Scientist: How does a small helical protein grip a surface where oily side chains lie among charged ones? Burying the oily ones is favorable, but burying a charge without a partner is costly. Our target is an Arm DNA-binding domain-containing protein from Alistipes, possibly just one domain of it, and the binder is a 78-residue minibinder.

The target sequence: MYSWKQDGISVKVVLDKRYLRNNGAYPIRIRVIYKRILKEFNTGIEATPLEWEKIKSSKAKAFLGIQQHIKERFEMIVQITERLSEKQEFSIAALKSLFYEVTCPSLKVDKGQ

The starting binder: GPSSEEEARRAFVRKMRRNLAEFERRVRSLRVSPEDRRRLFRARQLLRRALDREDPRRIIRAFRRLAALMDRIEARQQ

The predicted pose of the binder on its target:
Amino acid sequence: MYSWKQDGISVKVVLDKRYLRNNGAYPIRIRVIYKRILKEFNTGIEATPLEWEKIKSSKAKAFLGIQQHIKERFEMIVQITERLSEKQEFSIAALKSLFYEVTCPSLKVDKGQ
Amino acid sequence: GPSSEEEARRAFVRKMRRNLAEFERRVRSLRVSPEDRRRLFRARQLLRRALDREDPRRIIRAFRRLAALMDRIEARQQ
Repeated sequence: MYSWKQDGISVKVVLDKRYLRNNGAYPIRIRVIYKRILKEFNTGIEATPLEWEKIKSSKAKAFLGIQQHIKERFEMIVQITERLSEKQEFSIAALKSLFYEVTCPSLKVDKGQ
Repeated sequence: GPSSEEEARRAFVRKMRRNLAEFERRVRSLRVSPEDRRRLFRARQLLRRALDREDPRRIIRAFRRLAALMDRIEARQQ
């Protein structure tokens, strides 16, 4: 479904099974790994493993809105990652700062403090 | 953190509100039976209630129900 790899950086949409929610659901998150550092970004939605398989494989209109939402957030993270990597400025901290600057203006990350 | 999770949830709710609005515009252009119109009305109300609660799991379930109903209606008209 959504996976991207370049320059030792991995970006993937995952069902985060470390955090069981109500009714057997787990968060859907965007996992970024670089040099053994892992950061997961929220999508705001969750699914059971069965629902997750349907979301990944379904072409039905029922899942287009959910798929579009996930895709938009994934592509934003990949775009920021590509820009930082091209400038040889990529780090998990830099990605996190820029992504939240765009999506969460009230959640600014302190610079180097 | 919690604020980041809340932002992501709100973004999903906004996306699904836009999908409902688009869906309602499309329904206006369809000719449907009185029975299917009542079914659509009930399904749309369930989705609106889920959106008002800002509950992603309820939104997903209600949207699936609405989309499945539309697929059945469109199949009958093909």

Colleague: Every structure and binding effect here is computed, and none is measured. Each variant carries swaps in the binder and is compared with the template, the best design so far. The binder faces the target with its first and third helices.

Scientist: Take N19->V + D71->I. The binder's N19 grazes target G65 and Q68, and D71 forms a salt bridge with target K61. Explain what the pair does to binding.

Colleague: It is predicted to impair binding severely, and no reliable pose emerges. Isoleucine cannot pair with lysine, and both new side chains are beta-branched, which helices tolerate less well. Either could contribute.

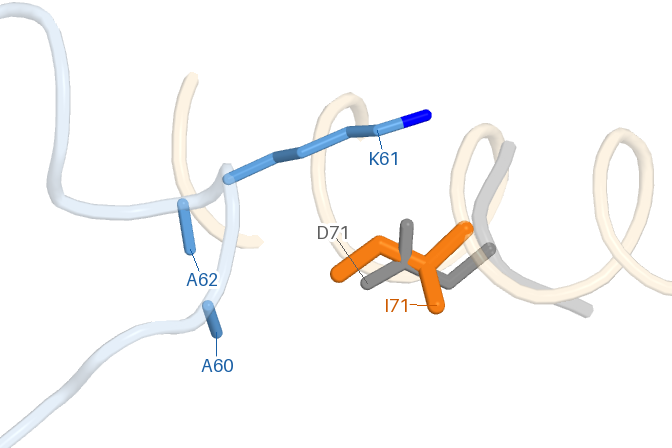
D71->I overlaid on the template's pose near target A60, K61 and A62, with the old side chain gray, the new one orange and target residues blue. The close-ups each come from a single predicted structure, whose polar contacts are dashed; the text goes by what most predictions agree on, which may be fewer bonds.

Scientist: The binder's A8 sits against target N42 and T43, and R64 against target A62 and F63. Would A8->H + R64->F be a step backward?

Colleague: Yes, predicted binding worsens greatly, with no trustworthy placement. Histidine may crowd a spot that fits alanine, though the rigid ring at 64 could also be responsible.

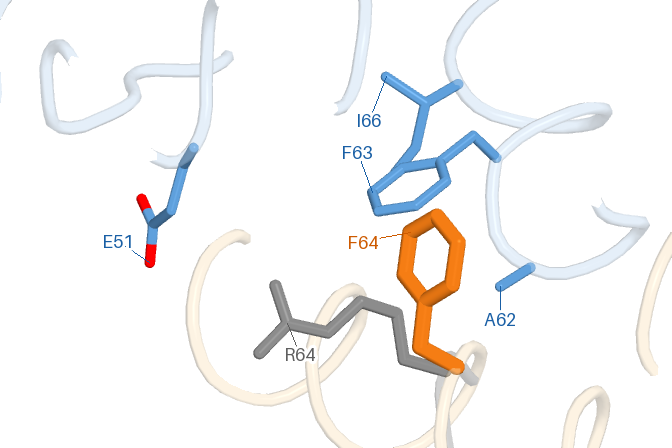
R64->F overlaid on the template's pose near target E51, A62, F63 and I66.

Scientist: Is binding preserved in K15->E + P56->F? The binder's K15 pairs with target E72, while P56 brushes target G44 and I45.

Colleague: No, it's sharply reduced in the prediction, and the pose is uncertain. Glutamate would face another acid, plausibly turning attraction into repulsion, while phenylalanine adds considerable bulk.

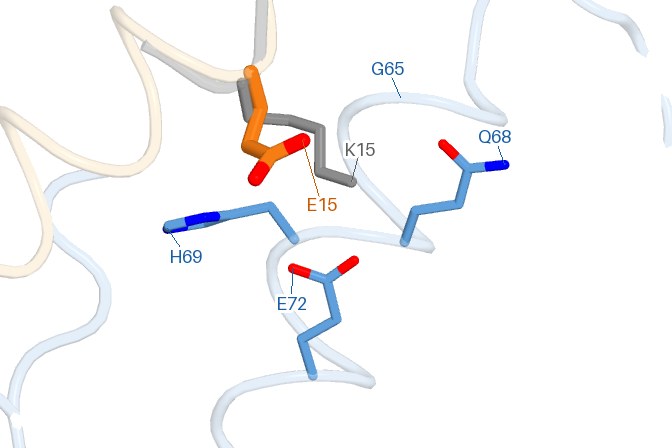
K15->E overlaid on the template's pose near target G65, Q68, H69 and E72.

Scientist: In the first helix, E5 bridges to target R21 and touches N42, while E7 bridges to target R73 and touches T103 and C104. What consequence does E5->Q + E7->S have?

Colleague: Predicted binding becomes much weaker, with no dependable pose. Both replacements can hydrogen-bond, but neither offers an arginine a countercharge, which may be the problem.

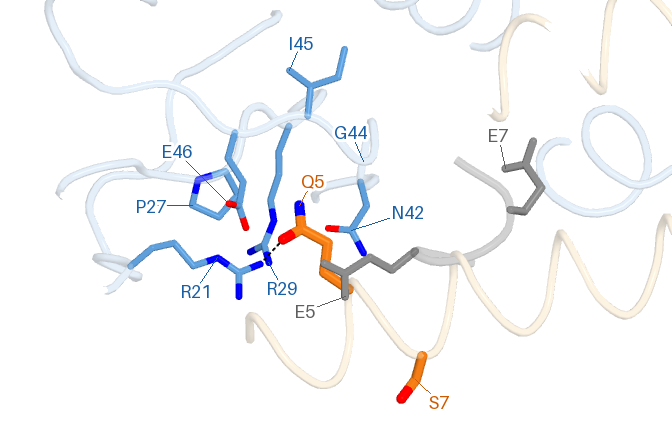
E5->Q + E7->S, with target residues including R21, N42 and E46.

Scientist: The binder's M16 covers target G65, and R57 lies along target E46 while pairing with E51. Explain what M16->E + R57->V does.

Colleague: It badly impairs modelled binding, leaving the arrangement unresolved. Valine lacks arginine's reach and charge, and glutamate could be buried without a partner. Their effects can't be separated.

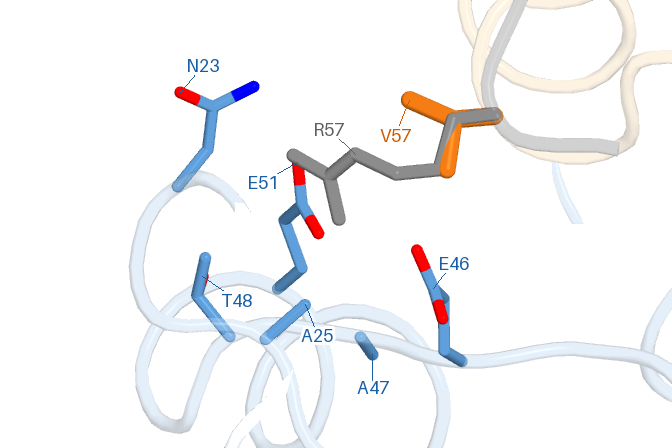
R57->V overlaid on the template's pose near target E46, A47, T48 and E51.

Scientist: Would G1->Q + R9->H be a step backward? The binder's terminal G1 has no steady contact, and R9 only skims target G44.

Colleague: Yes, a long one in the prediction, with no convincing pose. Such sparse contacts don't explain it.

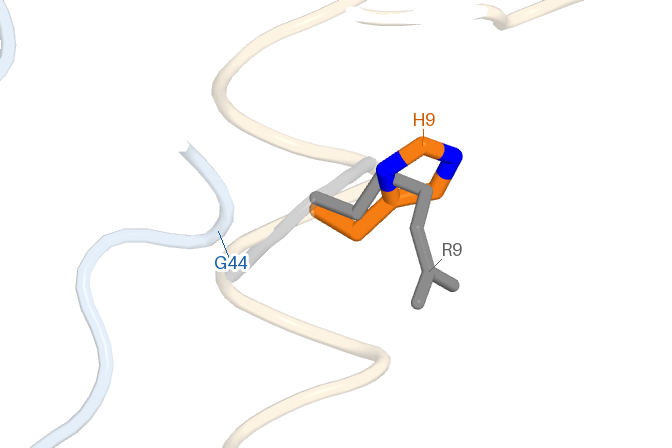
R9->H overlaid on the template's pose beside target G44.

Scientist: The binder's A8 meets target N42 and T43, and I60 rests on target I66. Is binding preserved in A8->Y + I60->L?

Colleague: No, it's predicted to fall steeply, and the binder has no clear placement. Both rings tried at position 8 accompany a large loss, suggesting limited room, though neither appears alone.

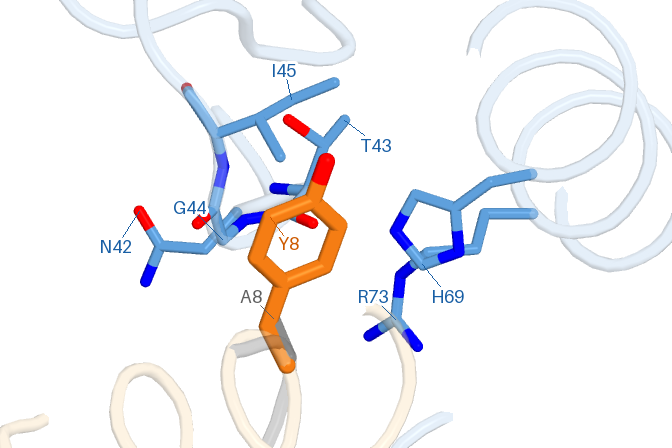
A8->Y overlaid on the template's pose near target N42, T43, G44 and I45.

Scientist: What consequence does E7->Q + E74->L have? The binder's E7 pairs with target R73 beside T103 and C104, and E74 pairs with target K61.

Colleague: Computed binding becomes far weaker. Q7 keeps only target C104, and L74 hardly reaches target K61. Both salt bridges disappear, so keeping glutamate's shape at 7 seems insufficient, although the swaps share the uncertainty.

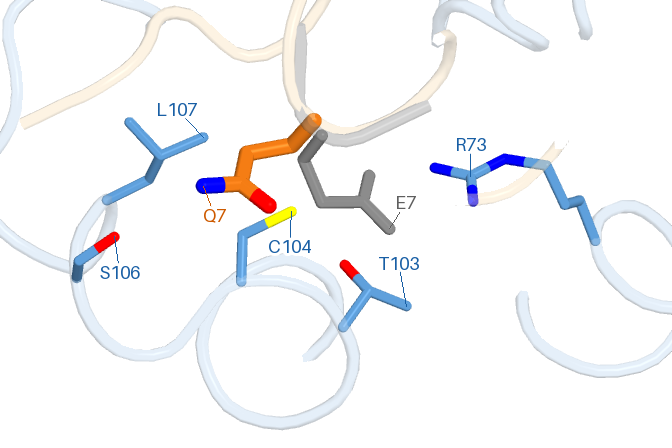
E7->Q near target R73, T103 and C104.

Scientist: Explain what E5->K + R57->T does. The binder's E5 pairs with target R21, and R57 with target E51.

Colleague: It is expected to impair binding heavily, and no credible pose forms. Lysine would repel the arginine, while threonine is short and neutral. The likely cost is lost charge matching.

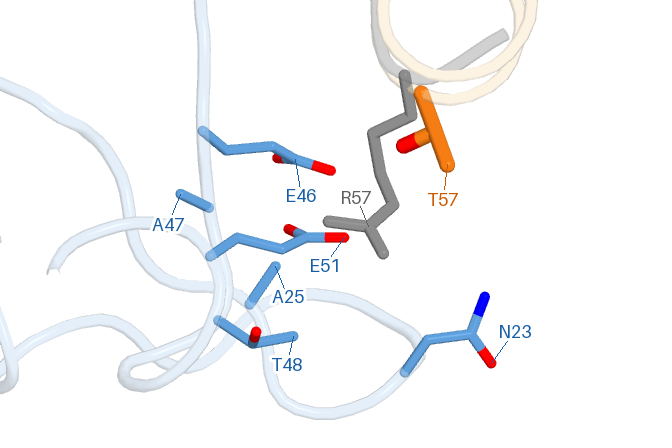
R57->T overlaid on the template's pose near target E46, A47, T48 and E51.

Scientist: The binder's S4 hydrogen-bonds to target N42 and touches Y100, while A68 has no steady partner. Would S4->P + A68->E be a step backward?

Colleague: No, a predicted step forward, and this becomes the template. P4 gives up the hydrogen bond but stays against target Y100. E68 has no steady contact, and the binder's R64 leaves target F63. Proline often suits a helix's first turn and may steady it, but the contacts don't establish the cause.

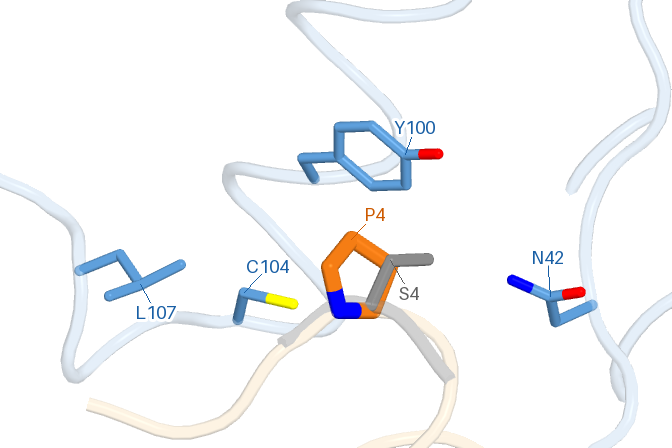
S4->P near target N42, Y100, C104 and L107.

Scientist: Is binding preserved in E7->A + F12->M + F63->Y? The binder's E7 bridges to target R73, F12 nestles among target I45, I66 and H69, and the binder's F63 touches target A62.

Colleague: No, it's greatly reduced in the model. A7 retains only target C104, and M12 trades target I66 for G44. Y63 reaches target I66 and hydrogen-bonds to the backbone of target A62, but the binder's E74 loses its salt bridge. The new contacts apparently cannot offset the lost charge pairs and ring.

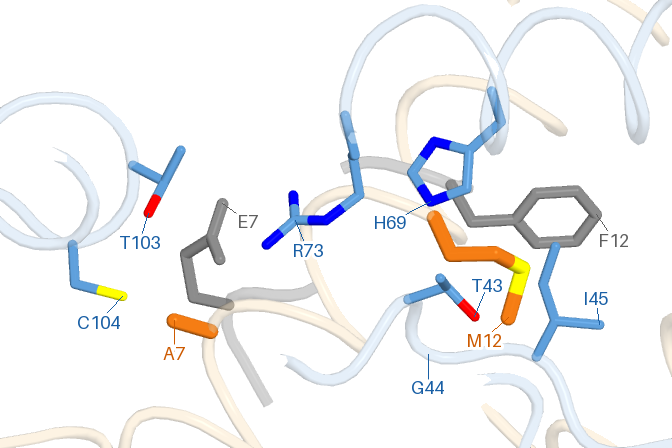
F12->M + E7->A near target G44, I45, H69, R73 and C104.

Scientist: What consequence does E7->V + F12->H have, with E7 paired to target R73 and F12 against target I45, I66 and H69?

Colleague: Predicted binding becomes much weaker, and the pose is undetermined. Valine removes the charge, and histidine offers a smaller, more polar ring that probably suits the isoleucines less well.

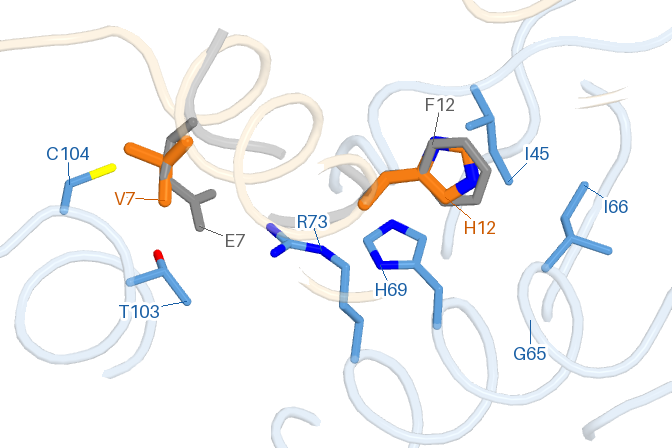
F12->H + E7->V overlaid on the template's pose near target I45, I66, H69 and R73.

Scientist: The binder's F12 and P56 both lean on target I45 in this template. Explain what F12->Y + P56->G does.

Colleague: It strongly impairs computed binding, with no secure pose. Tyrosine's hydroxyl may be unwelcome in an oily patch, or glycine may loosen the third helix while removing a contact.

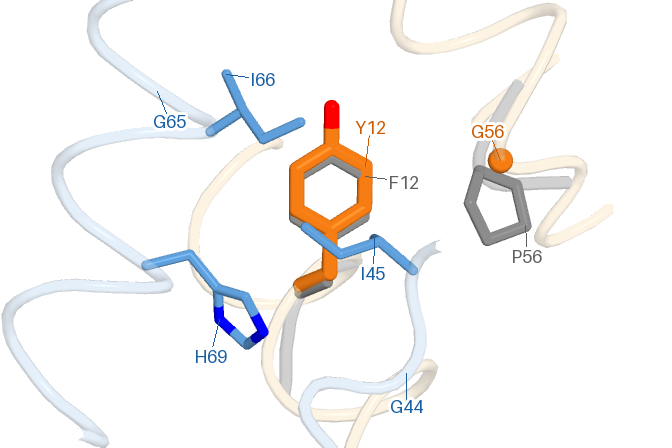
F12->Y + P56->G overlaid on the template's pose near target G44, I45, I66 and H69.

Scientist: Would P2->R + R64->L be a step backward? The binder's P2 grazes target S106, and R64 touches target A62.

Colleague: No, more like standing still in the prediction, so the template stays. R2 only brushes target S106 and D110, while L64 settles against target E51, K54 and I55. The binder's A67 leaves target A62, and E74 loses target K61. Gains and losses may cancel.

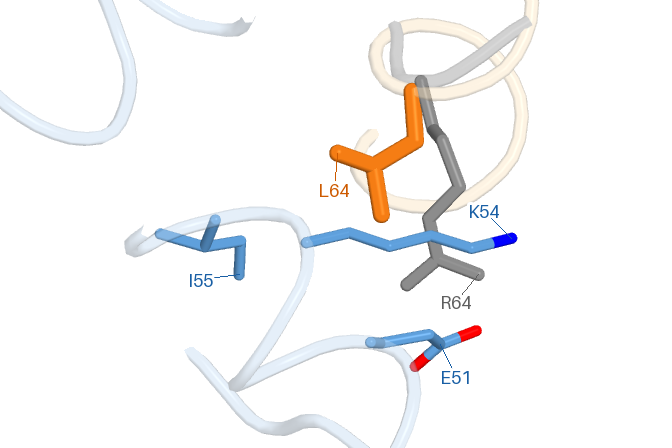
R64->L near target E51, K54 and I55, with the old binder overlaid on the new pose.

Scientist: The binder's F63 and R64 both contact target A62. Is binding preserved in F63->I + R64->L?

Colleague: Preserved and improved, by prediction, giving a new template. I63 meets target I66, and the binder's L64 lies against target E51, K54, I55 and I66. The binder's N19 and F23 also reach target F63. Aliphatic side chains seem to fit this patch well. Since R64->L gives no gain alongside P2->R, the isoleucine may matter, alone or in combination.

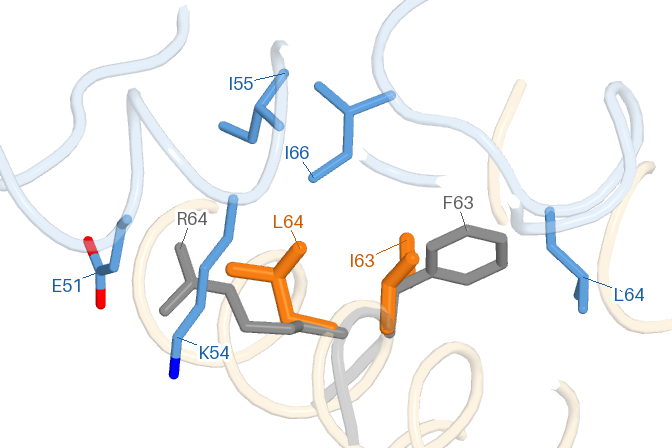
R64->L + F63->I near target E51, K54, I55 and I66, with the old binder overlaid on the new pose.

Scientist: What consequence does P2->E + A11->L have? The binder's P2 skims target L107, and A11 skims target H69 and R73.

Colleague: Essentially none; predicted binding is unchanged, and we keep the template. E2 grazes target C104, and L11 rests on target H69. The binder's K15 gains a hydrogen bond to that histidine but leaves target Q68, and N19 leaves target F63. It looks like an even exchange.

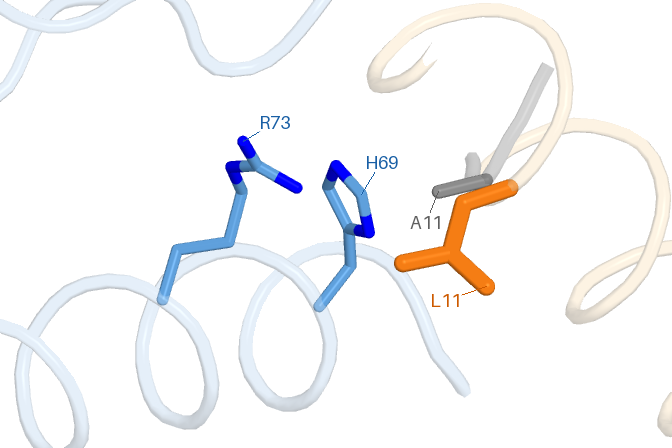
A11->L near target H69 and R73.

Scientist: Explain what P2->V + E74->R does. The binder's P2 lightly touches target L107, and E74 now has no steady partner.

Colleague: It leaves modelled binding about the same, so neither swap is kept. V2 still grazes target L107, and R74 just reaches target F63. Both positions appear peripheral in this template, which would explain why even a charge reversal is tolerated.

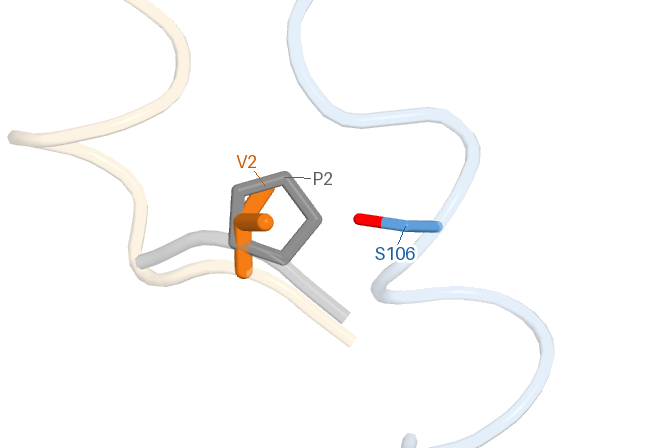
P2->V near target S106.

Scientist: Would K15->H + F23->L + I60->L be a step backward? The binder's K15 touches target Q68 and pairs with E72, F23 contacts target F63 and L64, and I60 contacts target I45 and I66.

Colleague: No, predicted binding moves forward, and all three swaps enter the template. H15 lies against target G65, Q68 and H69, hydrogen-bonding to the G65 backbone. L23 only grazes target A62, while L60 shifts to target A47, E51 and I55. The binder's R26 and R57 gain hydrogen bonds to the backbones of target K61 and E46, respectively, though E5 now sits near that like-charged E46. A closer fit may outweigh the lost salt bridge, but no swap earns sole credit. This also suggests that A8->Y is the liability in its earlier pairing with I60->L, although the template differs.

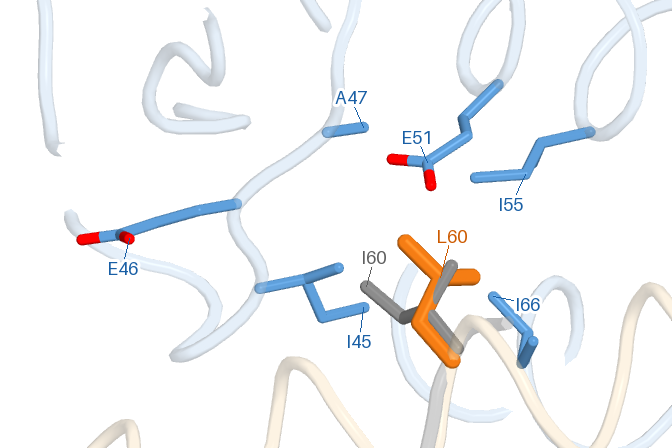
I60->L near target I45, A47, E51, I55 and I66.

Scientist: Is binding preserved in F12->D + R26->Q + E68->Q? The binder's F12 contacts target I45, I66 and H69, R26 bonds to the backbone of target K61, and E68 now pairs with target K54.

Colleague: No, the prediction shows a large reduction and no reliable pose. Aspartate would put a charge against oily side chains, a likely penalty, while the glutamines remove charges from other contacts.

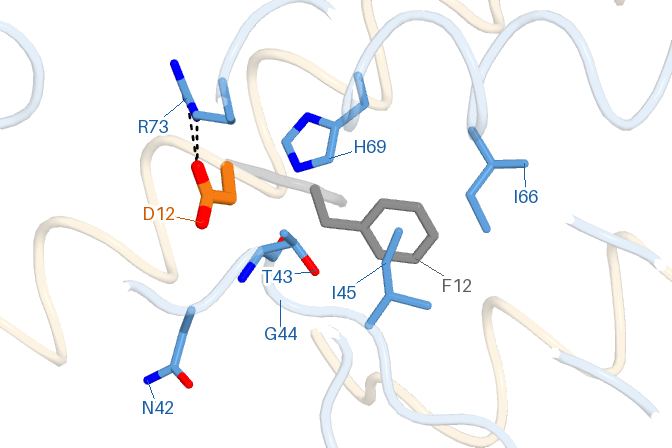
F12->D overlaid on the template's pose near target I45, I66 and H69.

Scientist: Which design comes out best overall?

Colleague: The one carrying S4->P + K15->H + F23->L + I60->L + F63->I + R64->L + A68->E. Its predicted binding is far better than the start's, and its modelled interface is confident.

Its sequence: GPSPEEEARRAFVRHMRRNLAELERRVRSLRVSPEDRRRLFRARQLLRRALDREDPRRILRAILRLAELMDRIEARQQ

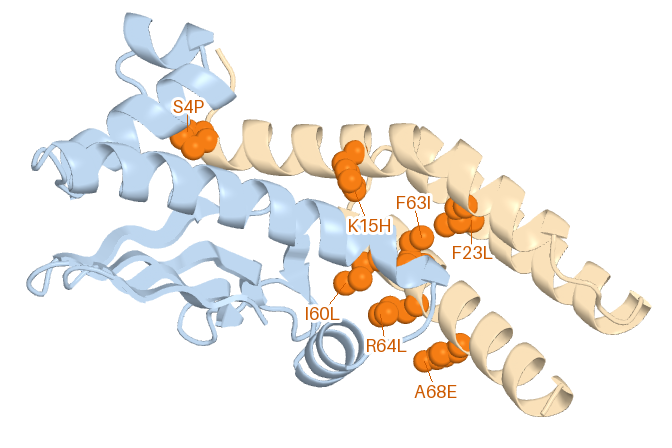
The final complex, with the target pale blue, the binder pale orange and side chains that differ from the start as orange spheres.

Scientist: So what does this target want from a binder?

Colleague: The predictions favor an oily center with matched charges around it. In the binder's first helix, that means phenylalanine at 12 against target I45, I66 and H69, methionine at 16, a small residue at 8, and histidine at 15 reaching the target backbone. Proline suits position 4 beside target Y100. In the third helix, they favor aliphatic side chains at 60, 63 and 64, spanning the region around target I55, F63 and I66.

Around that center, they favor glutamates at binder positions 5, 7 and 68 for target R21, R73 and K54, and arginines at 26 and 57 for the target's K61 backbone and E51. Positions 2 and 74 look tolerant in the later templates.

They argue against rings at binder position 8, replacing F12, an acid at 15, and removing the charges at 5, 7 or 57. Because the swaps always come in groups, each of these preferences remains an inference.